Designing an antibody against a Gcp-like domain-containing protein

A glutamine in a loop of the target sat at the heart of this site, held by its backbone and flanked by antibody rings. The target was a Gcp-like domain-containing protein from Bacteria candidate phyla, and the binder was an antibody Fv with a heavy chain (HC) and a light chain (LC). All structures and changes in binding came from prediction, not experiment.

Target sequence: MIFIINTATQGATSVALIKGDSFYKKTVAGKESGKILVLLDNLLKKVKAKKEDLTGVVVVSGPGPFTSVRQGVVVANALARLLNIPIIGVRAEEFNLDKKSVADYEAKLKKVKAGKIVLPFYDREPNITKPKVSI

Starting design: VH: QVQLVQSGSEVKKPGASVKVSCKASGYTFRTHALSWVRQAPGQGLEWMGWIVPNDGDPKYGNNLQGRVTVTTDTSTATAYMEVRSLTSDDTAVYYCARFFSKGGYSGLDVWGQGTLVTVSS VL: DVVMTQSPLSLPVTLGQPASISCRSSQSLLDSDGYDLLNWFQQRPGQSPRRLIYKGPPDKSGVPDRFSGSGSGTTFTLKISRVEAEDVGIYYCMQHLEHPYTFGQGTKVEIK

Computed backbone of the complex, before any changes:
């Protein structure tokens, strides 16, 4: 069973649990820190599973909103380390949540050793926090 | 430049369905939530629902649940909204709008030109 | 659902005079980062809504500097310092703190 984290979307935070051919998804508005693990707990209860049943983590590494991407990647790495399971990163423009793409993610996860980490991807230095220059 | 271009106006009979398209350009379509908003003649704006391309978990407004389906096709950067079982109360201009967030400047920054759907016997 | 309430609903103004539109939410719109999750839109006759920037540096979209926003939490104001003929239309506030996104009833600005 794999857990997928996407915090790189503007306007949403999304998570999914993949159990066999079944997709259990949750998307929320906003970017509240800490919601990813609450969403995971809720999905685990829905499928009557425990976090120890996870076999891999997929995280959308970016690009996307700087703070949201960093938070998602940090949580994903921490979860994978806690559970000693593999993790992979997927770029936002290549990410799909469909059966074909998920099969590819599962195959990639089998090739990755636990203990590897995913780094956030920034296509360039964020310009969103600087005020508009009056020149 | 960022654009949302919608399909043309439609005239429908009660009980029919309508599917409105919204083609995006000038930005990475799959990484931004997209909303649908309608406006009945002489009335205000009503948020109908939204989708994140690639996530496949659409959300809908309270009074349209069950009749509205929002989908996307990422290969053509196009969003769709279908309204089934139309009544005259569904006569409105239908807009798509993109969500954008940069620092504290977030919300529905770019809107399509609108699609008039007229439901009449 | 978050209820958005605008006042006035009709605002006849004289050219060159100031205009002020109030918007109130049924709950605080502040997010955990201290931003108010509120938009203002201008809808000119026969056109799509256009976002007006609220609270922050000006948008490059060409919004005139005579438009300004103020307020925080539950109470917000859109001001036009000197109304011009092109400012005729309906103005909406919208919250995007949570789904469903909700709009105020609209304020119709017209020249008297």
């Amino acid at each position: 069973m794999i857990f997928i984290i996407n915090t790189a979307t503007q306007g949403a935070t999304s998570v999914a649990l993949i159990k066999g051919d079944s997709f259990y998804k949750k998307t929320v508005a906003g970017k509240e820190s800490g919601k990813i693990l609450v969403l995971l707990d809720n999905l685990l209860k829905k499928v009557k599973a425990k976090k120890e049943d996870l076999t891999g983590v997929v995280v959308v590494s970016g690009p996307g909103p700087f703070t949201s991407v960093r938070q998602g990647v940090v949580v994903a790495n921490a979860l994978a380390r806690l559970l000693n399971i593999p993790i992979i990163g997927v770029r936002a423009e290549e990410f799909n949540l469909d059966k074909k793409s998920v099969a590819d993610y599962e195959a990639k996860l089998k090739k990755v050793k636990a203990g590897k980490i995913v780094l956030p991807f920034y296509d360039r230095e964020p310009n969103i926090t600087k005020p508009k220059v009056s020149i | 430049q960022v654009q949302l271009v919608q399909s043309g106006s439609e005239v429908k009979k009660p009980g029919a369905s309508v599917k409105v398209s919204c083609k995006a350009s000038g930005y990475t379509f799959r990484t931004h939530a997209l909303s649908w908003v309608r406006q009945a003649p002489g009335q205000g704006l009503e948020w109908m629902g939204w989708i994140v391309p690639n996530d496949g978990d659409p959300k809908y407004g309270n009074n349209l649940q069950g009749r509205v389906t929002v989908t996307t096709d990422t290969s053509t950067a196009t969003a769709y909204m279908e309204v089934r079982s139309l009544t005259s109360d569904d006569t409105a201009v239908y807009y798509c709008a993109r969500f954008f967030s940069k620092g504290g400047y977030s919300g529905l920054d770019v809107w399509g030109q609108g699609t008039l759907v007229t439901v009449s016997s | 659902d978050v209820v958005m309430t605008q006042s006035p609903l009709s605002l006849p103004v004289t050219l060159g005079q100031p205009a002020s539109i109030s918007c109130r939410s049924s709950q605080s719109l502040l997010d955990s980062d201290g931003y108010d999750l509120l938009n203002w839109f201008q809808q000119r006759p026969g056109q799509s809504p256009r976002r007006l920037i609220y609270k922050g540096p000006p948008d490059k979209s060409g919004v005139p500097d005579r438009f300004s926003g103020s307020g925080s939490g539950t109470t917000f104001t859109l001001k036009i310092s000197r109304v011009e003929a092109e400012d005729v239309g309906i103005y909406y506030c919208m919250q995007h703190l949570e789904h469903p996104y909700t709009f105020g009833q609209g304020t119709k600005v017209e020249i008297k």

Numbering ran sequentially along each chain rather than following an antibody scheme. That glutamine, target Q10, made hydrogen bonds with the backbones of HC T31, A33 and S101, and lay against HC H32 and F99. CDR-H2 met the target strands carrying S14 and K25 to T27. Each trial was compared with the best design so far, the working design.

Trial 1. We begin with T to Q at HC position 31, L to F at LC position 37 and E to D at LC position 98. The predicted effect was neutral. HC Q31, in CDR-H1, kept the backbone bond to target Q10 but let go of target A92. LC F37, in CDR-L1, reached target G30, which the leucine had not, while neither acid at LC 98 held the target. The new contacts may simply have offset the lost ones, and the starting design stayed.

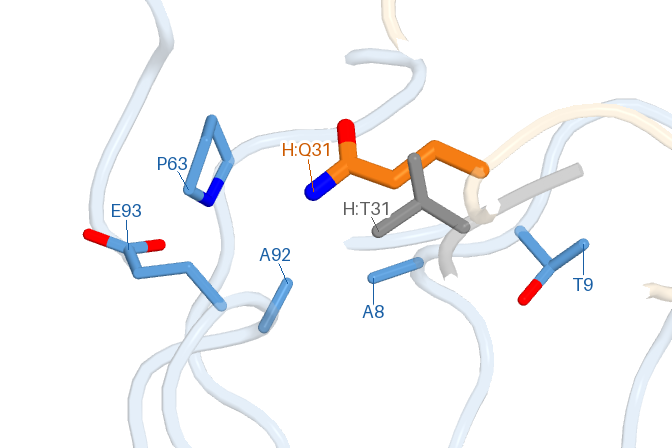
HC T to Q at position 31 near target A8, T9 and A92, with the old side chain gray, the new one orange and target residues blue. Each close-up shows one of several predicted models, with close polar atoms joined by dashes; the text counts only contacts that most of the models share.

Trial 2. Two CDR-H3 mutations, F to Y at HC position 99 and S to L at HC position 101, together brought no clear predicted change. The tyrosine covered target Q10 and G11 as the phenylalanine had. The leucine preserved the backbone bond to Q10 and added contact with Q10 and target P65. Both seemed tolerated, but neither was kept.

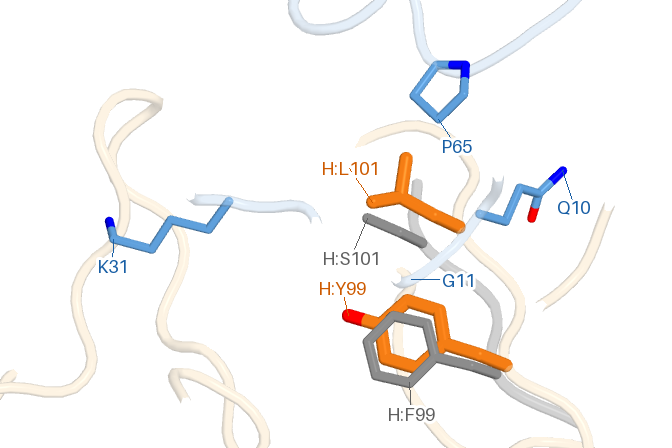
HC F to Y at position 99 and S to L at position 101, with target Q10, G11 and P65.

Trial 3. T to I at HC position 31 gave a large predicted loss and was dropped. The threonine had bonded to target Q10 through its backbone and rested against A92; with isoleucine, the complex could not be modelled reliably. Since glutamine had been accepted here, this spot may favor a polar side chain.

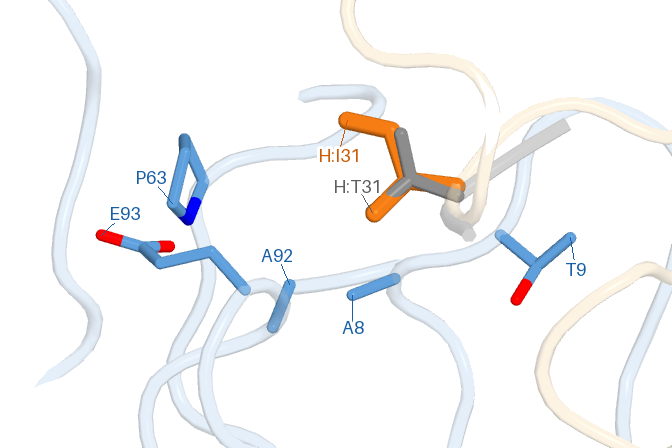
HC T to I at position 31, with target A8, T9, P63 and A92.

Trial 4. For K to L at LC position 60, in CDR-L2, the predicted effect was neutral. Neither residue made lasting contact with the target, so removing the charge presumably mattered little. The lysine stayed.

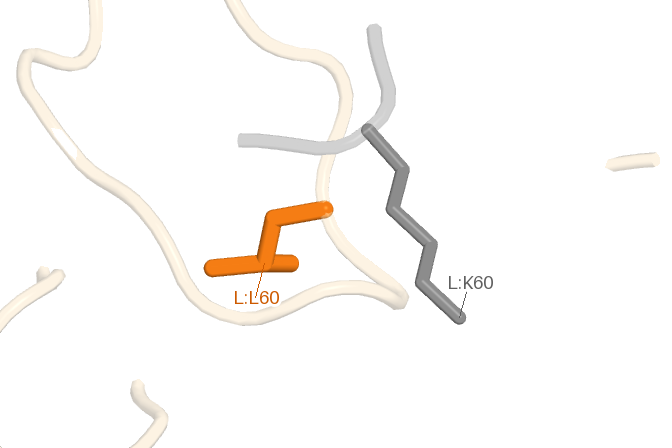
LC K to L at position 60, with the old binder laid onto the new pose and no target residue near enough to draw.

Trial 5. The predicted effect of D to F at LC position 33 was strongly negative. This CDR-L1 aspartate had only brushed target K31, yet with phenylalanine no dependable binding arrangement emerged. So light a contact does not explain the loss, though the acid may have suited the nearby lysine or supported its own loop. The mutation was discarded.

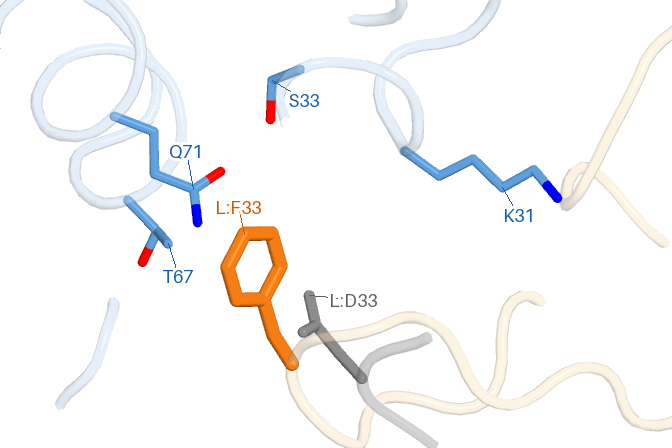
LC D to F at position 33, with target K31, S33, T67 and Q71.

Trial 6. Pairing K to R at HC position 102 with D to N at LC position 31 left predicted binding about level. The CDR-H3 arginine reached target I128, where the lysine had held nothing, and the CDR-L1 asparagine grazed target K31 just as the aspartate had. The antibody also settled differently, with HC S101 bonding to the backbone of target G11. These added contacts brought no evident benefit, and neither mutation was kept.

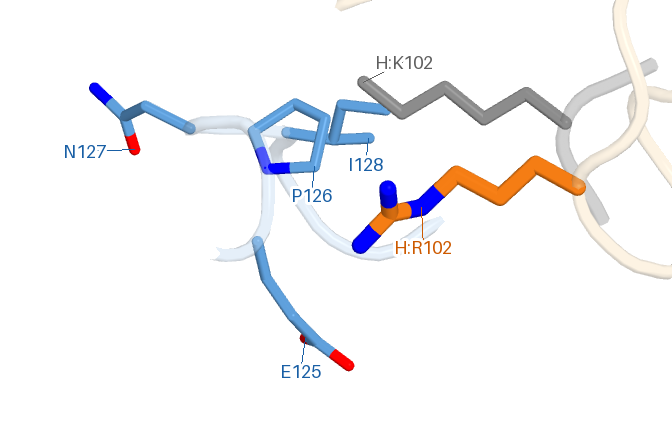
HC K to R at position 102, with target E125, P126, N127 and I128.

Trial 7. A predicted loss followed D to W at HC position 57, in CDR-H2. The aspartate had lain against target K25 and T27 and made hydrogen bonds to T27, including its backbone. Tryptophan retained only the K25 contact, and HC D55 lost its own bond to K25. A small polar group probably fitted this strand better than a broad ring, and the aspartate remained.

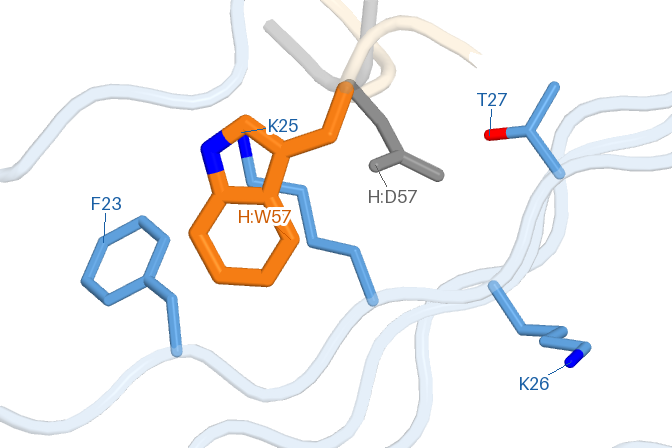
HC D to W at position 57, with target F23, K25, K26 and T27.

Trial 8. Next came T to Q at HC position 31, D to I at HC position 55 and L to F at LC position 37. The predicted effect was positive, and all three entered the working design. In CDR-H2, I55 traded the aspartate's hydrogen bond to target S14 for close contact with target S14, F95 and L97, while keeping the backbone bond to K25. HC Q31 preserved the threonine's contacts, and LC F37 again reached target G30. The antibody repositioned, and LC L97 formed a backbone bond with target K31.

The other two mutations had appeared in the neutral first trial, which points toward I55, a nonpolar side chain beside nonpolar partners. But that trial also changed LC 98, so the credit remained shared.

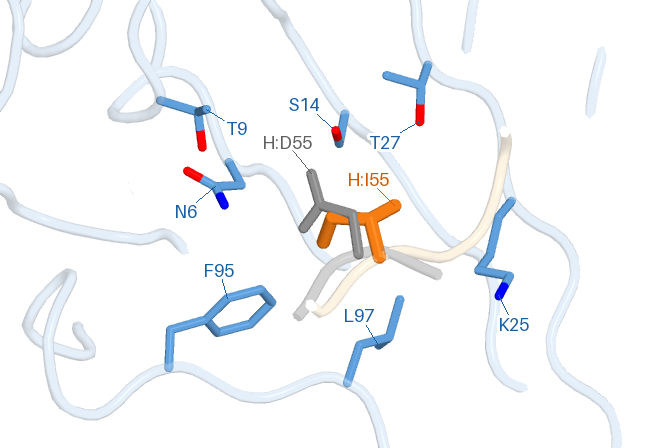
HC D to I at position 55, with target S14, K25, F95 and L97.

Trial 9. With F to L at HC position 99, the predicted loss was large. The phenylalanine had covered target Q10 and G11, and the leucine variant yielded no trustworthy model of the complex. Tyrosine had preserved those contacts, so a flat ring was probably what mattered: glycine has no side chain and leaves backbone exposed for a ring to lie on. F99 stayed.

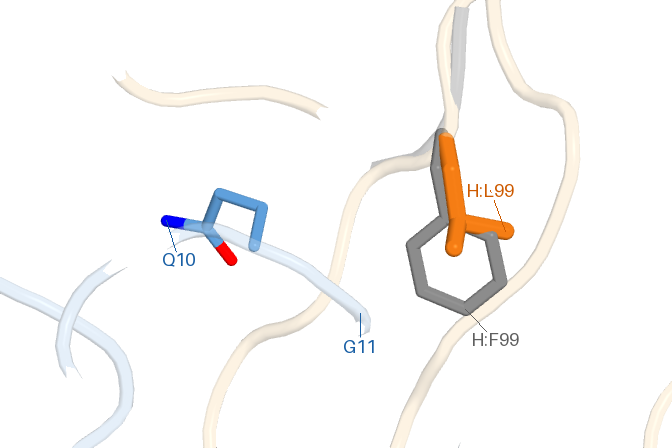
HC F to L at position 99, with target Q10 and G11.

Trial 10. E to W at LC position 98, in CDR-L3, had a strongly negative predicted effect and was set aside. In the working design, the glutamate now formed a salt bridge with target K31, whereas tryptophan found no stable partner. LC F37 also lost target G30, and LC L97 lost its backbone bond to K31. Beyond removing a charge, the bulky ring may have disturbed this whole edge of the interface.

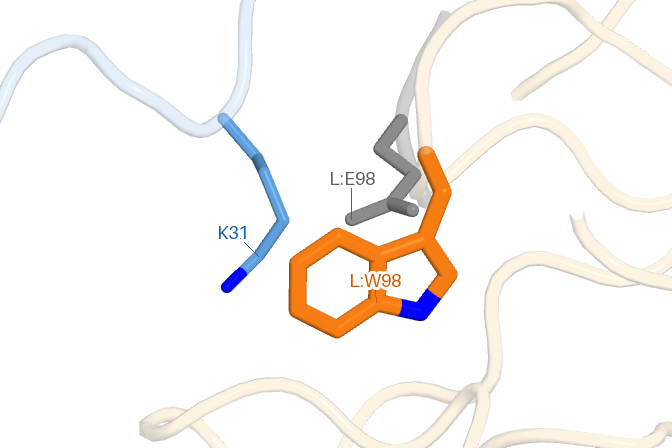
LC E to W at position 98, with target K31.

Trial 11. N to V at HC position 54, in CDR-H2, produced a predicted gain and was carried forward. The asparagine had made a hydrogen bond to target N96; valine instead sat against target F95. Its neighbor HC I55 reached target N6, and HC K59 met T27, though LC F37 slipped off G30. Nonpolar contact beside F95 seemed to be worth more than the hydrogen bond it replaced.

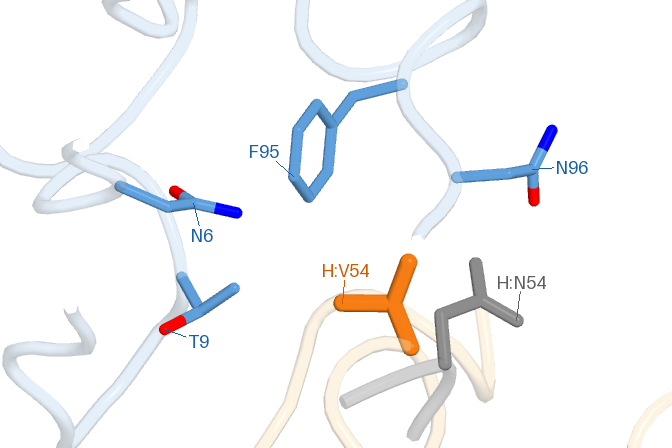
HC N to V at position 54, with target N6, T9, F95 and N96.

Trial 12. For E to D at LC position 98 together with P to V at LC position 100, the predicted effect was positive, and both joined the working design. The glutamate by now only skimmed target A29, and the aspartate skimmed A29 and G30. Neither residue at LC 100 engaged the target, so direct contacts do not explain the gain. Elsewhere, HC Q31 switched its hydrogen bond from the backbone of target A92 to that of A8, HC K59 bonded to the backbone of T27, and HC W50 regained A29. A reshaped CDR-L3 may have seated the heavy chain better, but neither mutation was tested alone.

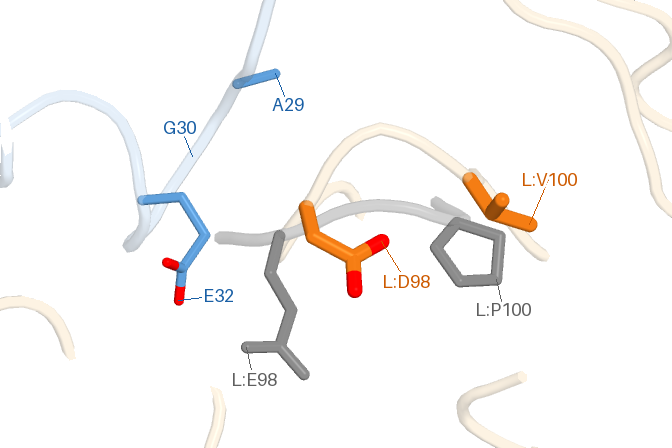
LC E to D at position 98 and P to V at position 100, with target A29, G30 and E32.

Trial 13. V to G at HC position 54 led to a predicted loss, so the valine stayed. At this stage it touched target T9, F95 and N96 only lightly, and glycine made glancing contact with target N96 and L97. HC I55 came away from target S14, while HC R30 and Q31 lost bonds to the backbones of A92 and A8. Valine may have filled space and steadied its loop in a way flexible glycine could not.

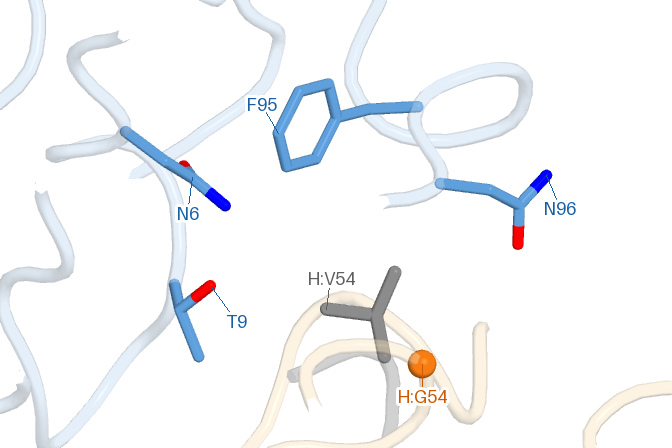
HC V to G at position 54, with target N6, T9, F95 and N96.

Trial 14. Y to W at LC position 54, in the framework, made no real predicted difference. The tyrosine had just reached target S134, and the tryptophan made no persistent contact. This fringe position seemed to contribute little, and the tyrosine was retained.

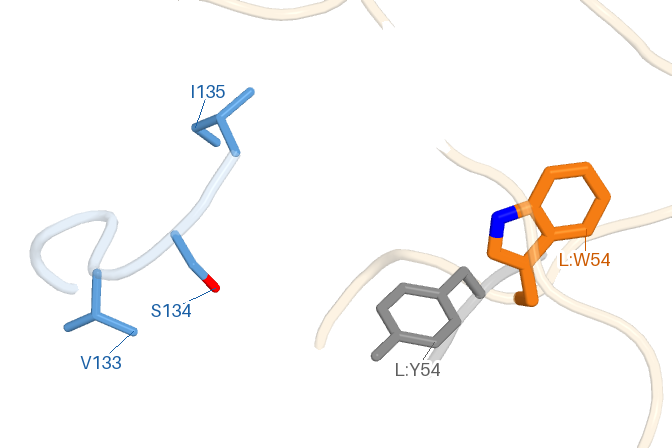
LC Y to W at position 54, with target V133, S134 and I135.

Trial 15. R to Q at HC position 30, Y to Q at LC position 35 and D to V at LC position 98 together gave a large predicted loss. In CDR-H1, the arginine had made hydrogen bonds to target N96 and the backbones of A92 and F95; the shorter glutamine merely brushed T9 and E93. In CDR-L1, replacing the tyrosine removed its contact with target P131, and LC V98 lost the aspartate's light touch on A29 and G30. The antibody also moved. Losing the arginine's bonds was a plausible cause, but the blame could not be divided, and all three were dropped.

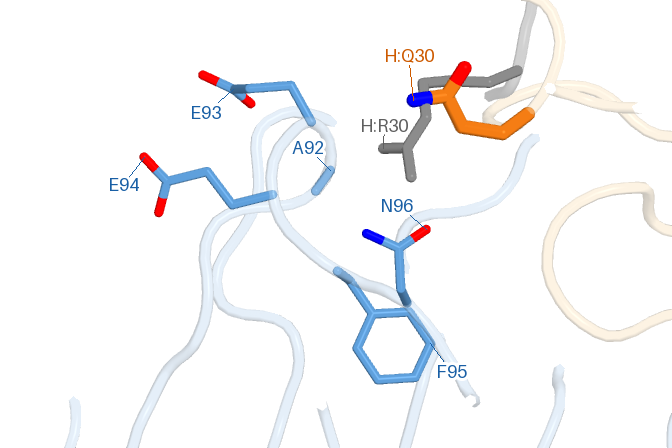
HC R to Q at position 30, with target A92, E93, F95 and N96.

The best design overall was the one from trial 12, carrying HC Q31, V54 and I55 and LC F37, D98 and V100. It showed a large predicted gain over the start, with a confidently modelled interface.

Final design: VH: QVQLVQSGSEVKKPGASVKVSCKASGYTFRQHALSWVRQAPGQGLEWMGWIVPVIGDPKYGNNLQGRVTVTTDTSTATAYMEVRSLTSDDTAVYYCARFFSKGGYSGLDVWGQGTLVTVSS VL: DVVMTQSPLSLPVTLGQPASISCRSSQSLLDSDGYDFLNWFQQRPGQSPRRLIYKGPPDKSGVPDRFSGSGSGTTFTLKISRVEAEDVGIYYCMQHLDHVYTFGQGTKVEIK

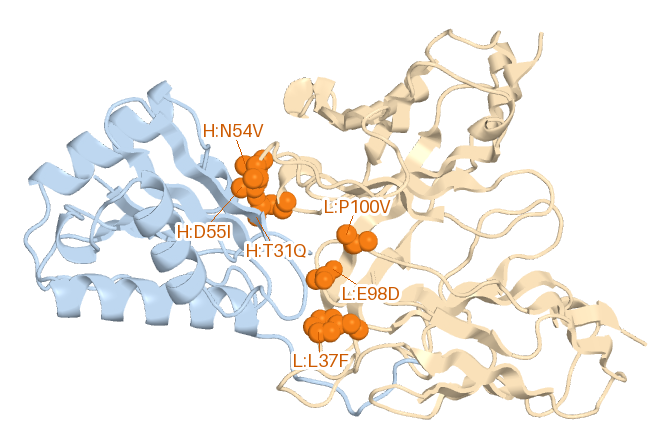
The whole final complex, with the target pale blue, the binder pale orange and side chains that differ from the start as orange spheres.

So what did this target want? The predictions favored a heavy chain that held target Q10 through backbone bonds from HC 31, 33 and 101, with a polar side chain at HC 31 and an aromatic ring at HC 99. In CDR-H2, they favored branched nonpolar residues at HC 54 and 55, near target F95 and S14, followed by aspartate at HC 57 bonding to T27. HC W50, V52 and K59 completed that face, and arginine at HC 30 appeared worth keeping for its reach to target A92, F95 and N96.

On the light chain, the favored design placed Y35 against target P131, F37 against G30 and K31, and the backbone of L97 against K31. It had acids at LC 33 and 98 and valine at LC 100, although the individual worth of several of these residues remained uncertain. The predictions argued against isoleucine at HC 31, glycine at HC 54, leucine at HC 99, and large rings in place of the acids at HC 57, LC 33 and LC 98.